# Designing a minibinder against a Microbacteriaceae DUF4332 domain-containing protein

The target was a DUF4332 domain-containing protein from Microbacteriaceae.

Target sequence: MTTQAFDPAAELKELLEAGAITEKALQAITGIRSERLEAFLDEHAGAPVGLSARPQVLSDDEIVRLSVLAGQLTEGMQVGDDERLRAIYESLTIDCRLTARNIADLAGLDAGDVDAVLRDPGSLPAEKKYRLALAGSHLINAVNLARRER

Starting binder: MTNEEIAILILEKIKEALKRPDITYLKARQLLVVLKYMEKRMPEFSEEIKELEDEAKELIKEFKEEFKKRRKK

Backbone model:
Amino acid sequence: MTTQAFDPAAELKELLEAGAITEKALQAITGIRSERLEAFLDEHAGAPVGLSARPQVLSDDEIVRLSVLAGQLTEGMQVGDDERLRAIYESLTIDCRLTARNIADLAGLDAGDVDAVLRDPGSLPAEKKYRLALAGSHLINAVNLARRER
Amino acid sequence: MTNEEIAILILEKIKEALKRPDITYLKARQLLVVLKYMEKRMPEFSEEIKELEDEAKELIKEFKEEFKKRRKK
């Protein structure tokens, strides 16, 4: 349970202070330069805002991307392993129209194991889930690289 | 921009995304994570956030039902 107020900048700053992520990593992920990142982090982390009259700091898009990232790096990491594994394969089958047989042939896996991860990943031994996770990770990366992004 | 203004902006973006005809299963799940993140931190927006969560969950349910129909063939 959390009583923490909604404050994506404070949350990112906590991750930075804990060493879980760096400003260079945030810049690499978002494309937002360190000076602009620092303006976001300082302005929203409870510090007084009455600094010099600087120009517009970040666009709406940049603020949304940073705030969503804060949520994904915190709340998003609470998703259980089996649920995450199933979601990977559901994305490949539902969104990408890949059948279990397609995935098995592409990845050198057993189609029965792909079917099992869609139905009940908890039924699989850990070594099979490991192989499924590696294959699923590559396939997601491959389709995302080919997918037009808006 | 205040944190409340950021939240309103994010909720507007999510509302728009959920209505797009090309919304995907993965996107709906990603948006649900963001909504849960916000719900835990913004009880004052709870009703609006829960409405969007329900919309995303309905989309996810529809995706899964359509997928099950495809597999039965």

All structures and binding outcomes here were computed from models of the complex, and none was measured.

## The surface around target F6 and E75

The first design, I6→M + L26→V + K36→E, was predicted to bind more weakly than the starting binder, which remained the current lead. Binder I6, in helix 1, had rested on target F6 and I63; methionine kept I63 but traded F6 for F40 and H44. In helix 2, valine at 26 added contact with target S91, while glutamate at 36 lost the lysine's contact with target E75. An acid beside an acid was a plausible cost, though the replacements were not tested separately.

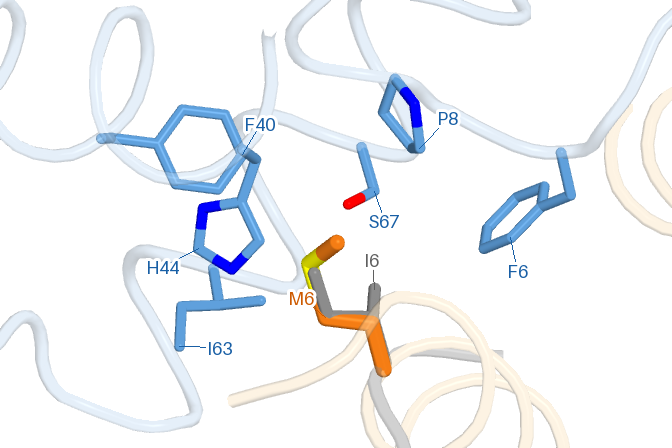
I6→M among target F6, F40, H44 and I63, with the old side chain in gray, the new one in orange and target residues in blue. These views use one predicted model apiece and draw its polar contacts as dashes; the text goes by what most predictions agree on, which may be fewer bonds.

L26→W + Y37→Q + K64→R + R70→E came out far behind in the prediction. Binder Y37, in helix 2, had lain across target F6, E11, A70, G71 and E75 and hydrogen-bonded to E11, whereas glutamine touched only E75. Losing that broad ring was the likeliest cause, since the other positions held on: tryptophan at 26 reached target A87 and S91, arginine at 64 kept the salt bridge to target E90 (though near R86), and glutamate at 70 paired with target R97.

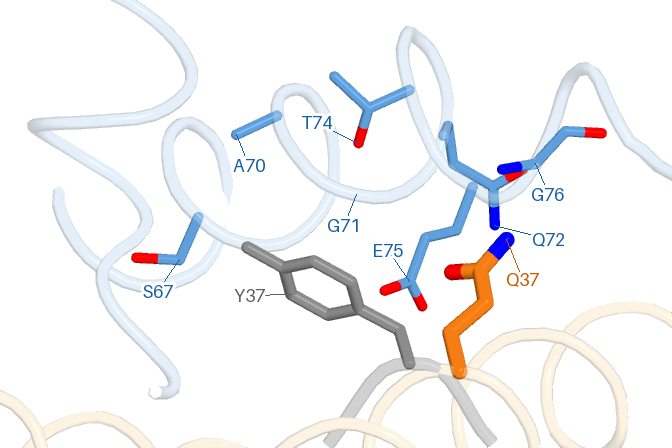
Y37→Q near target A70, G71 and E75.

## Contacts along the binder's three helices

K13→R + R29→N + Q30→P left computed binding about level, and was not kept. Arginine at 13 settled against target V64, while asparagine at 29 gave up a salt bridge to target E83. Proline at 30 preserved the backbone hydrogen bond to target Q72. Either the bridge mattered little or the changes offset each other.

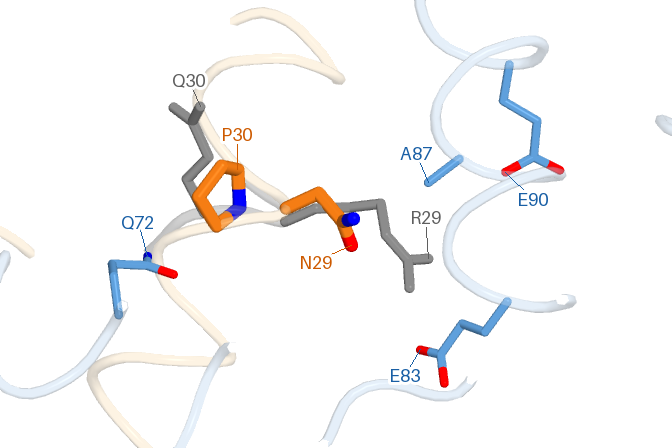
R29→N and Q30→P with target Q72, E83, A87 and E90.

L9→M + L26→N + M42→Q + R71→N was also predicted to bind about as well as the current lead, which stayed in place. Methionine at 9 added target I63 to the leucine's contacts with D60 and V64, asparagine at 26 hydrogen-bonded to target S91, and glutamine at 42 still touched target F6. Position 71 lost its salt bridge to target D115, with no evident net cost.

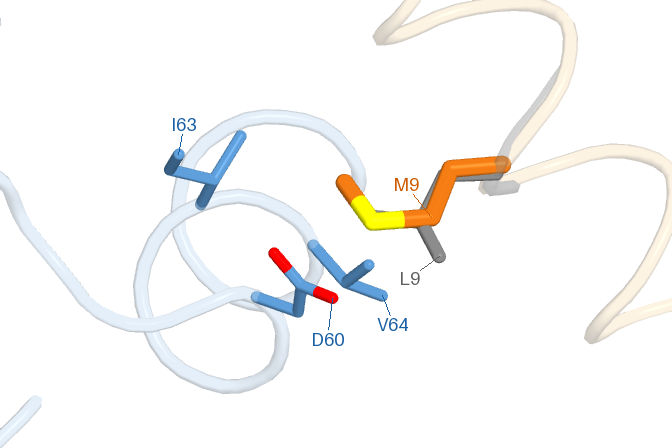
L9→M beside target D60, I63 and V64.

With D22→N + R70→E + R71→K, the prediction was again essentially unchanged, and nothing was carried forward. Glutamate at 70, in helix 3, turned a like-charge encounter with target R97 into a salt bridge but lost a hydrogen bond to the backbone of target I94. Neither new residue at 22 or 71 held a steady contact. This tolerance suggested that R70→E had not driven the earlier large drop.

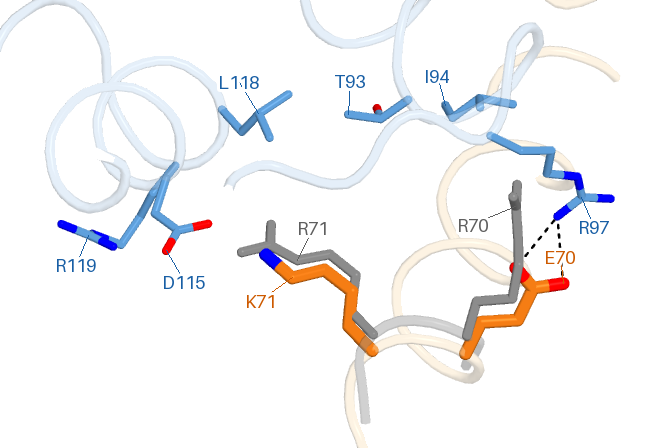
R70→E and R71→K near target I94, R97 and D115.

## The patch around target I94

Computed binding went down with I6→L + Y25→G + F63→N. Binder Y25, at the start of helix 2, had packed against target E90, S91 and I94 and hydrogen-bonded to E90. Glycine kept only the backbone hydrogen bond to target D95, and it also tends to destabilize helices. Leucine at 6 retained its partners and added target P8, and asparagine at 63 still touched target I94, so the missing side chain at 25 was the most visible loss.

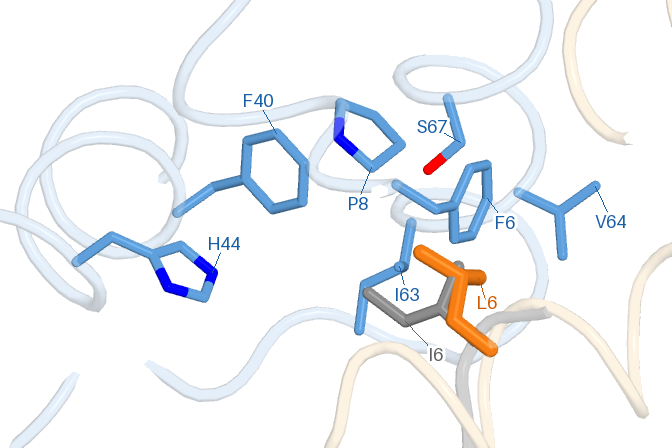
I6→L near target F6, P8 and I63.

K13→R + Y25→H + F67→A was predicted to bind more tightly and became the current lead. Histidine at 25 still lay against target E90 and I94, with its side-chain hydrogen bond now going to S91, and binder R29 gained a salt bridge to target E90. Arginine at 13 again met target V64. Alanine at 67 gave up most of the phenylalanine's contact with target T93 and I94, so a large group there appeared dispensable.

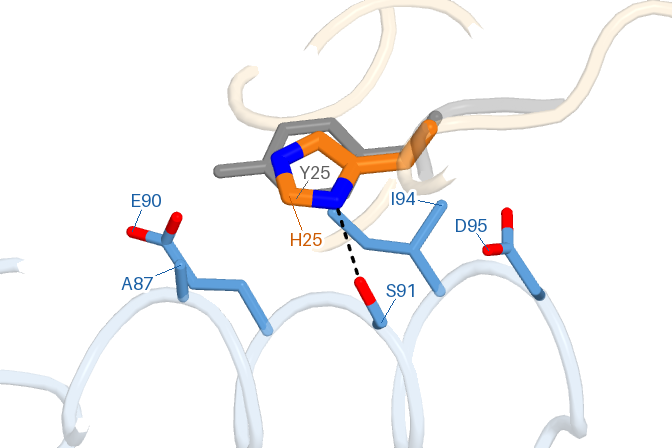
Y25→H with target E90, S91, I94 and D95.

## Helix 2 and the target's V64 to V79 stretch

I10→V + K27→E + V33→I + R71→N came out ahead in the prediction, and all four replacements were carried forward. Isoleucine at 33 extended the valine's contacts with target Q72 and E75 to G76 and V79. Glutamate at 27 formed a salt bridge with target R150, where lysine had held no steady contact. Valine at 10 sat against target V64, and position 71 remained free. Both added packing and better charge matching may have helped.

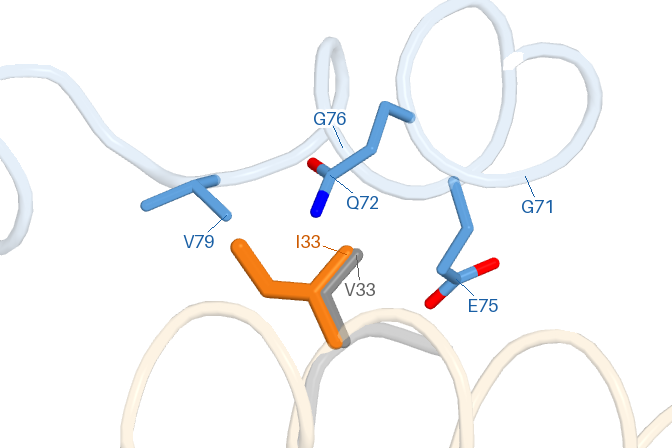
V33→I among target Q72, E75, G76 and V79.

L9→I + Q30→I + K36→E + A67→V was expected to be a weaker binder than the current lead. Leucine at 9 had by then reached target D60, I63 and V64, but isoleucine, which branches closer to the backbone, touched only D60. Glutamate at 36 again lost target E75. Isoleucine at 30 kept the backbone bond to target Q72 and valine at 67 met target I94, leaving positions 9 and 36 as the likelier liabilities.

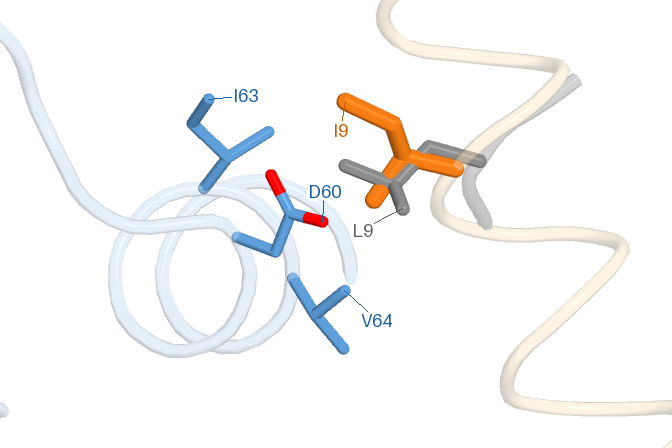
L9→I beside target D60, I63 and V64.

R29→V + V34→W + Y37→H was predicted to bind worse. Tryptophan at 34 added target F6, S67 and G71 to the valine's contacts and hydrogen-bonded to the target backbone. Histidine at 37 hydrogen-bonded to target E11 and E75 but no longer covered F6 or A70, and valine at 29 lost the bridge to target E90. The new contacts at 34 apparently did not make up for these losses.

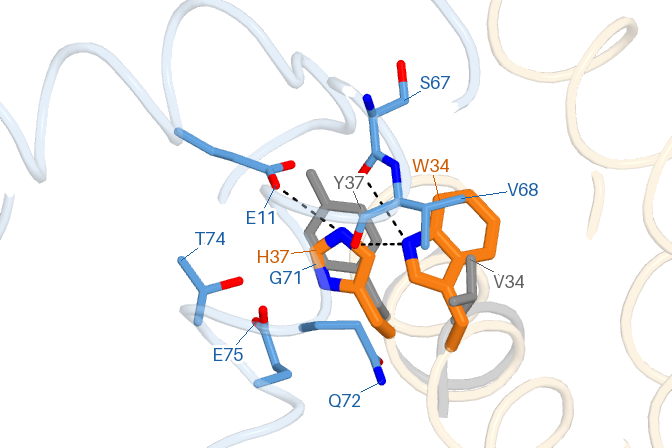
Y37→H and V34→W near target E11, S67, V68, G71 and E75.

## The groove between target E11 and G71

V34→I + R41→M + F63→Y fell behind in the prediction. Binder R41, at the end of helix 2, had lain along target Q4, A5 and F6 and formed a salt bridge with E11. Methionine kept A5 and F6 but had no charge to offer E11, a plausible reason for the drop. Isoleucine at 34 added target G71 and tyrosine at 63 stayed on target I94, while binder E27 lost its bridge to target R150.

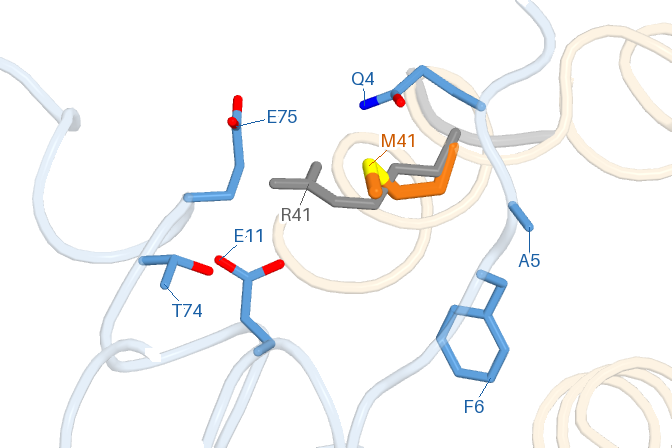
R41→M near target Q4, A5, F6 and E11.

For I6→L + R20→Q + Y37→F, computed binding went down. Phenylalanine covered the same target residues as tyrosine but, lacking the hydroxyl, could not hydrogen-bond to target E11. Glutamine at 20 removed a like-charge approach to target R150. Leucine at 6 again added target P8, while binder L9 and V10 lost contact with target I63 and V64, respectively. Either the missing bond or looser helix 1 packing could have been responsible.

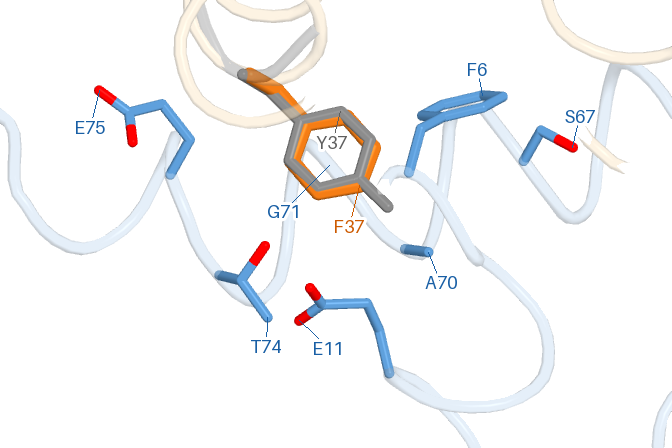
Y37→F among target F6, E11, A70, G71 and E75.

L26→N + Y37→W + I60→M was expected to be a stronger binder and took over as the current lead. Tryptophan at 37 kept all the tyrosine's partners, added target P8 and S67, and still hydrogen-bonded to E11, as its ring NH allows. Asparagine at 26 touched target S91, and position 60 had no steady contact before or after. Since L26→N had earlier appeared in a neutral design, the larger ring was the likeliest source of the gain, though it was not isolated.

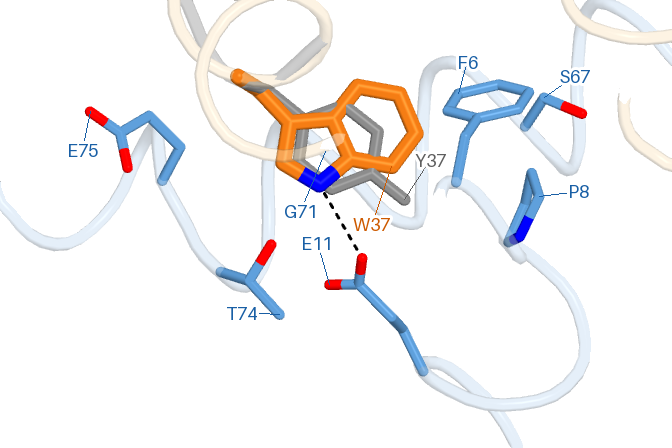
Y37→W among target F6, P8, E11, S67, G71 and E75.

## Helix 2 from target D95 to target F6

L9→I + R13→I + N26→E + R29→Y was predicted to bind more weakly. Isoleucine at 9 once more lost target I63 and V64, while isoleucine at 13 and tyrosine at 29 kept their contacts with target V64 and A87. Glutamate at 26 hydrogen-bonded to target S91, but it placed an acid near target D95 just as two arginines were removed. Poorer packing and charge balance were both possible causes.

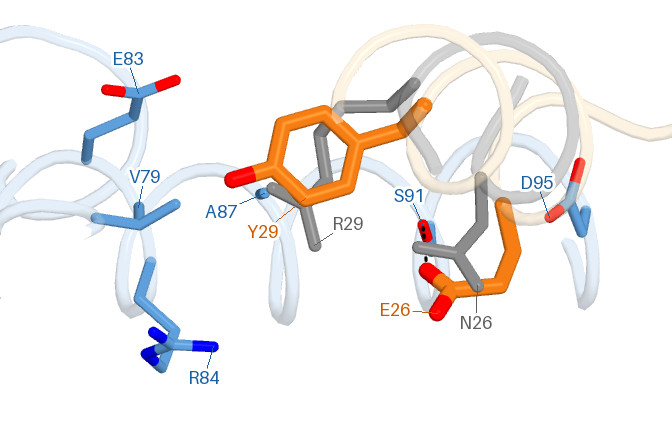
N26→E and R29→Y near target E83, A87, S91 and D95.

T24→K + H25→N + E27→D + Q30→H came out about even in the prediction and was not adopted. Lysine at 24 still touched target D95, and histidine at 30 kept a hydrogen bond to target Q72. Asparagine at 25 lost target E90 but held I94, and the shorter aspartate at 27 lost target R150. Neither a ring at 25 nor that salt bridge therefore seemed essential.

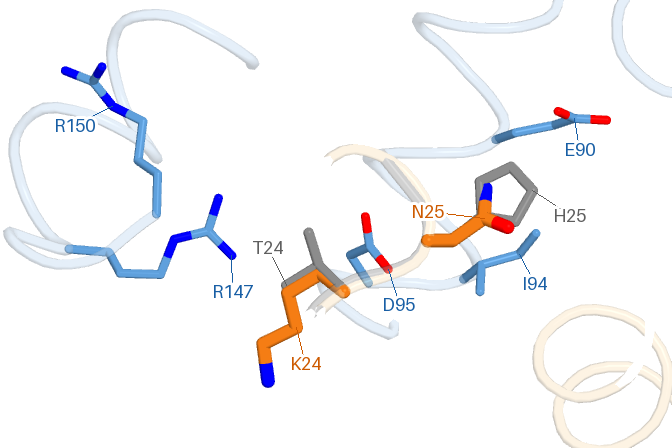
H25→N and T24→K near target E90, I94 and D95.

N26→L + I33→V + W37→M was predicted to bind far worse. Leucine at 26 lost target S91, and valine at 33 touched target E75 instead of V79. Methionine at 37 retained only target F6 and E75, giving up the E11 hydrogen bond and most of the tryptophan's footprint. The other two replacements merely restored starting residues, which pointed to position 37 as the main cost.

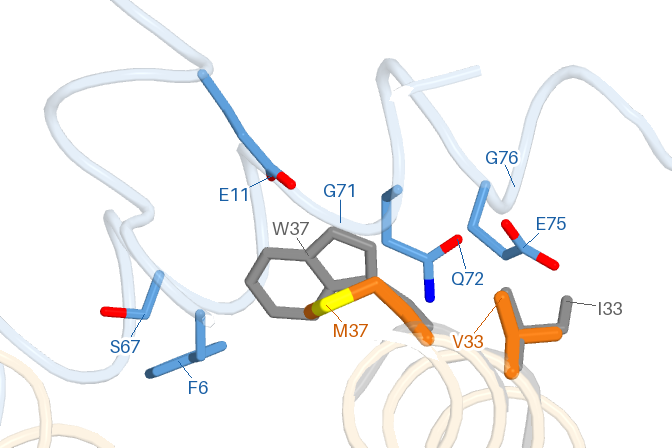
W37→M and I33→V near target F6, E11, G71 and E75.

## What the predictions favor

The best design overall carried I10→V + K13→R + Y25→H + L26→N + K27→E + V33→I + Y37→W + I60→M + F67→A + R71→N. It was predicted to bind far better than the starting binder, with a confidently modeled interface.

Final binder: MTNEEIAILVLERIKEALKRPDITHNEARQLLIVLKWMEKRMPEFSEEIKELEDEAKELMKEFKEEAKKRNKK

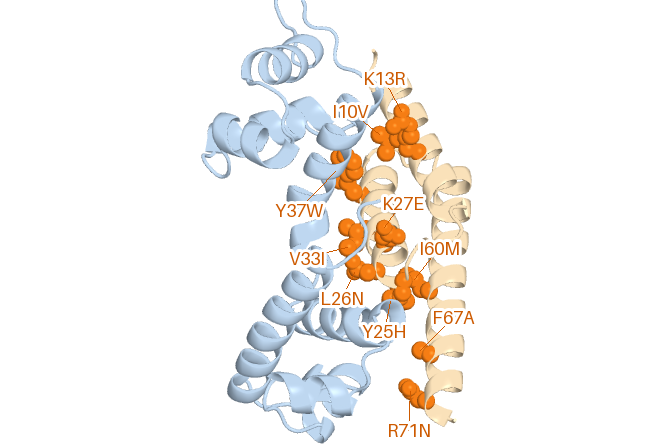
The final complex, with the target in pale blue, the binder in pale orange and side chains that differ from the start as orange spheres.

Above all, the predictions favored a large aromatic at binder position 37 that could cover the surface from target F6 to G71 and donate a hydrogen bond to E11. Designs with tryptophan or tyrosine there fared best. Those with histidine or phenylalanine fell behind, and those with glutamine or methionine fell far behind. Nearby, the models favored keeping R41 and K40 opposite target E11 and E75, and avoiding glutamate at 36.

In helix 1, they favored isoleucine at 6 against target F6 and I63, and leucine or methionine, rather than isoleucine, at 9 against target I63 and V64. Isoleucine at 33, reaching target V79, also belonged to the stronger predicted binders.

At the other end of helix 2, positions 25 and 26 held target D95 through backbone hydrogen bonds. The favored designs had a polar side chain at 25 that reached target I94, as glycine could not, and asparagine at 26. Position 30 and the end of helix 3 appeared more forgiving. Because replacements always came in groups, all of these preferences remained inferences.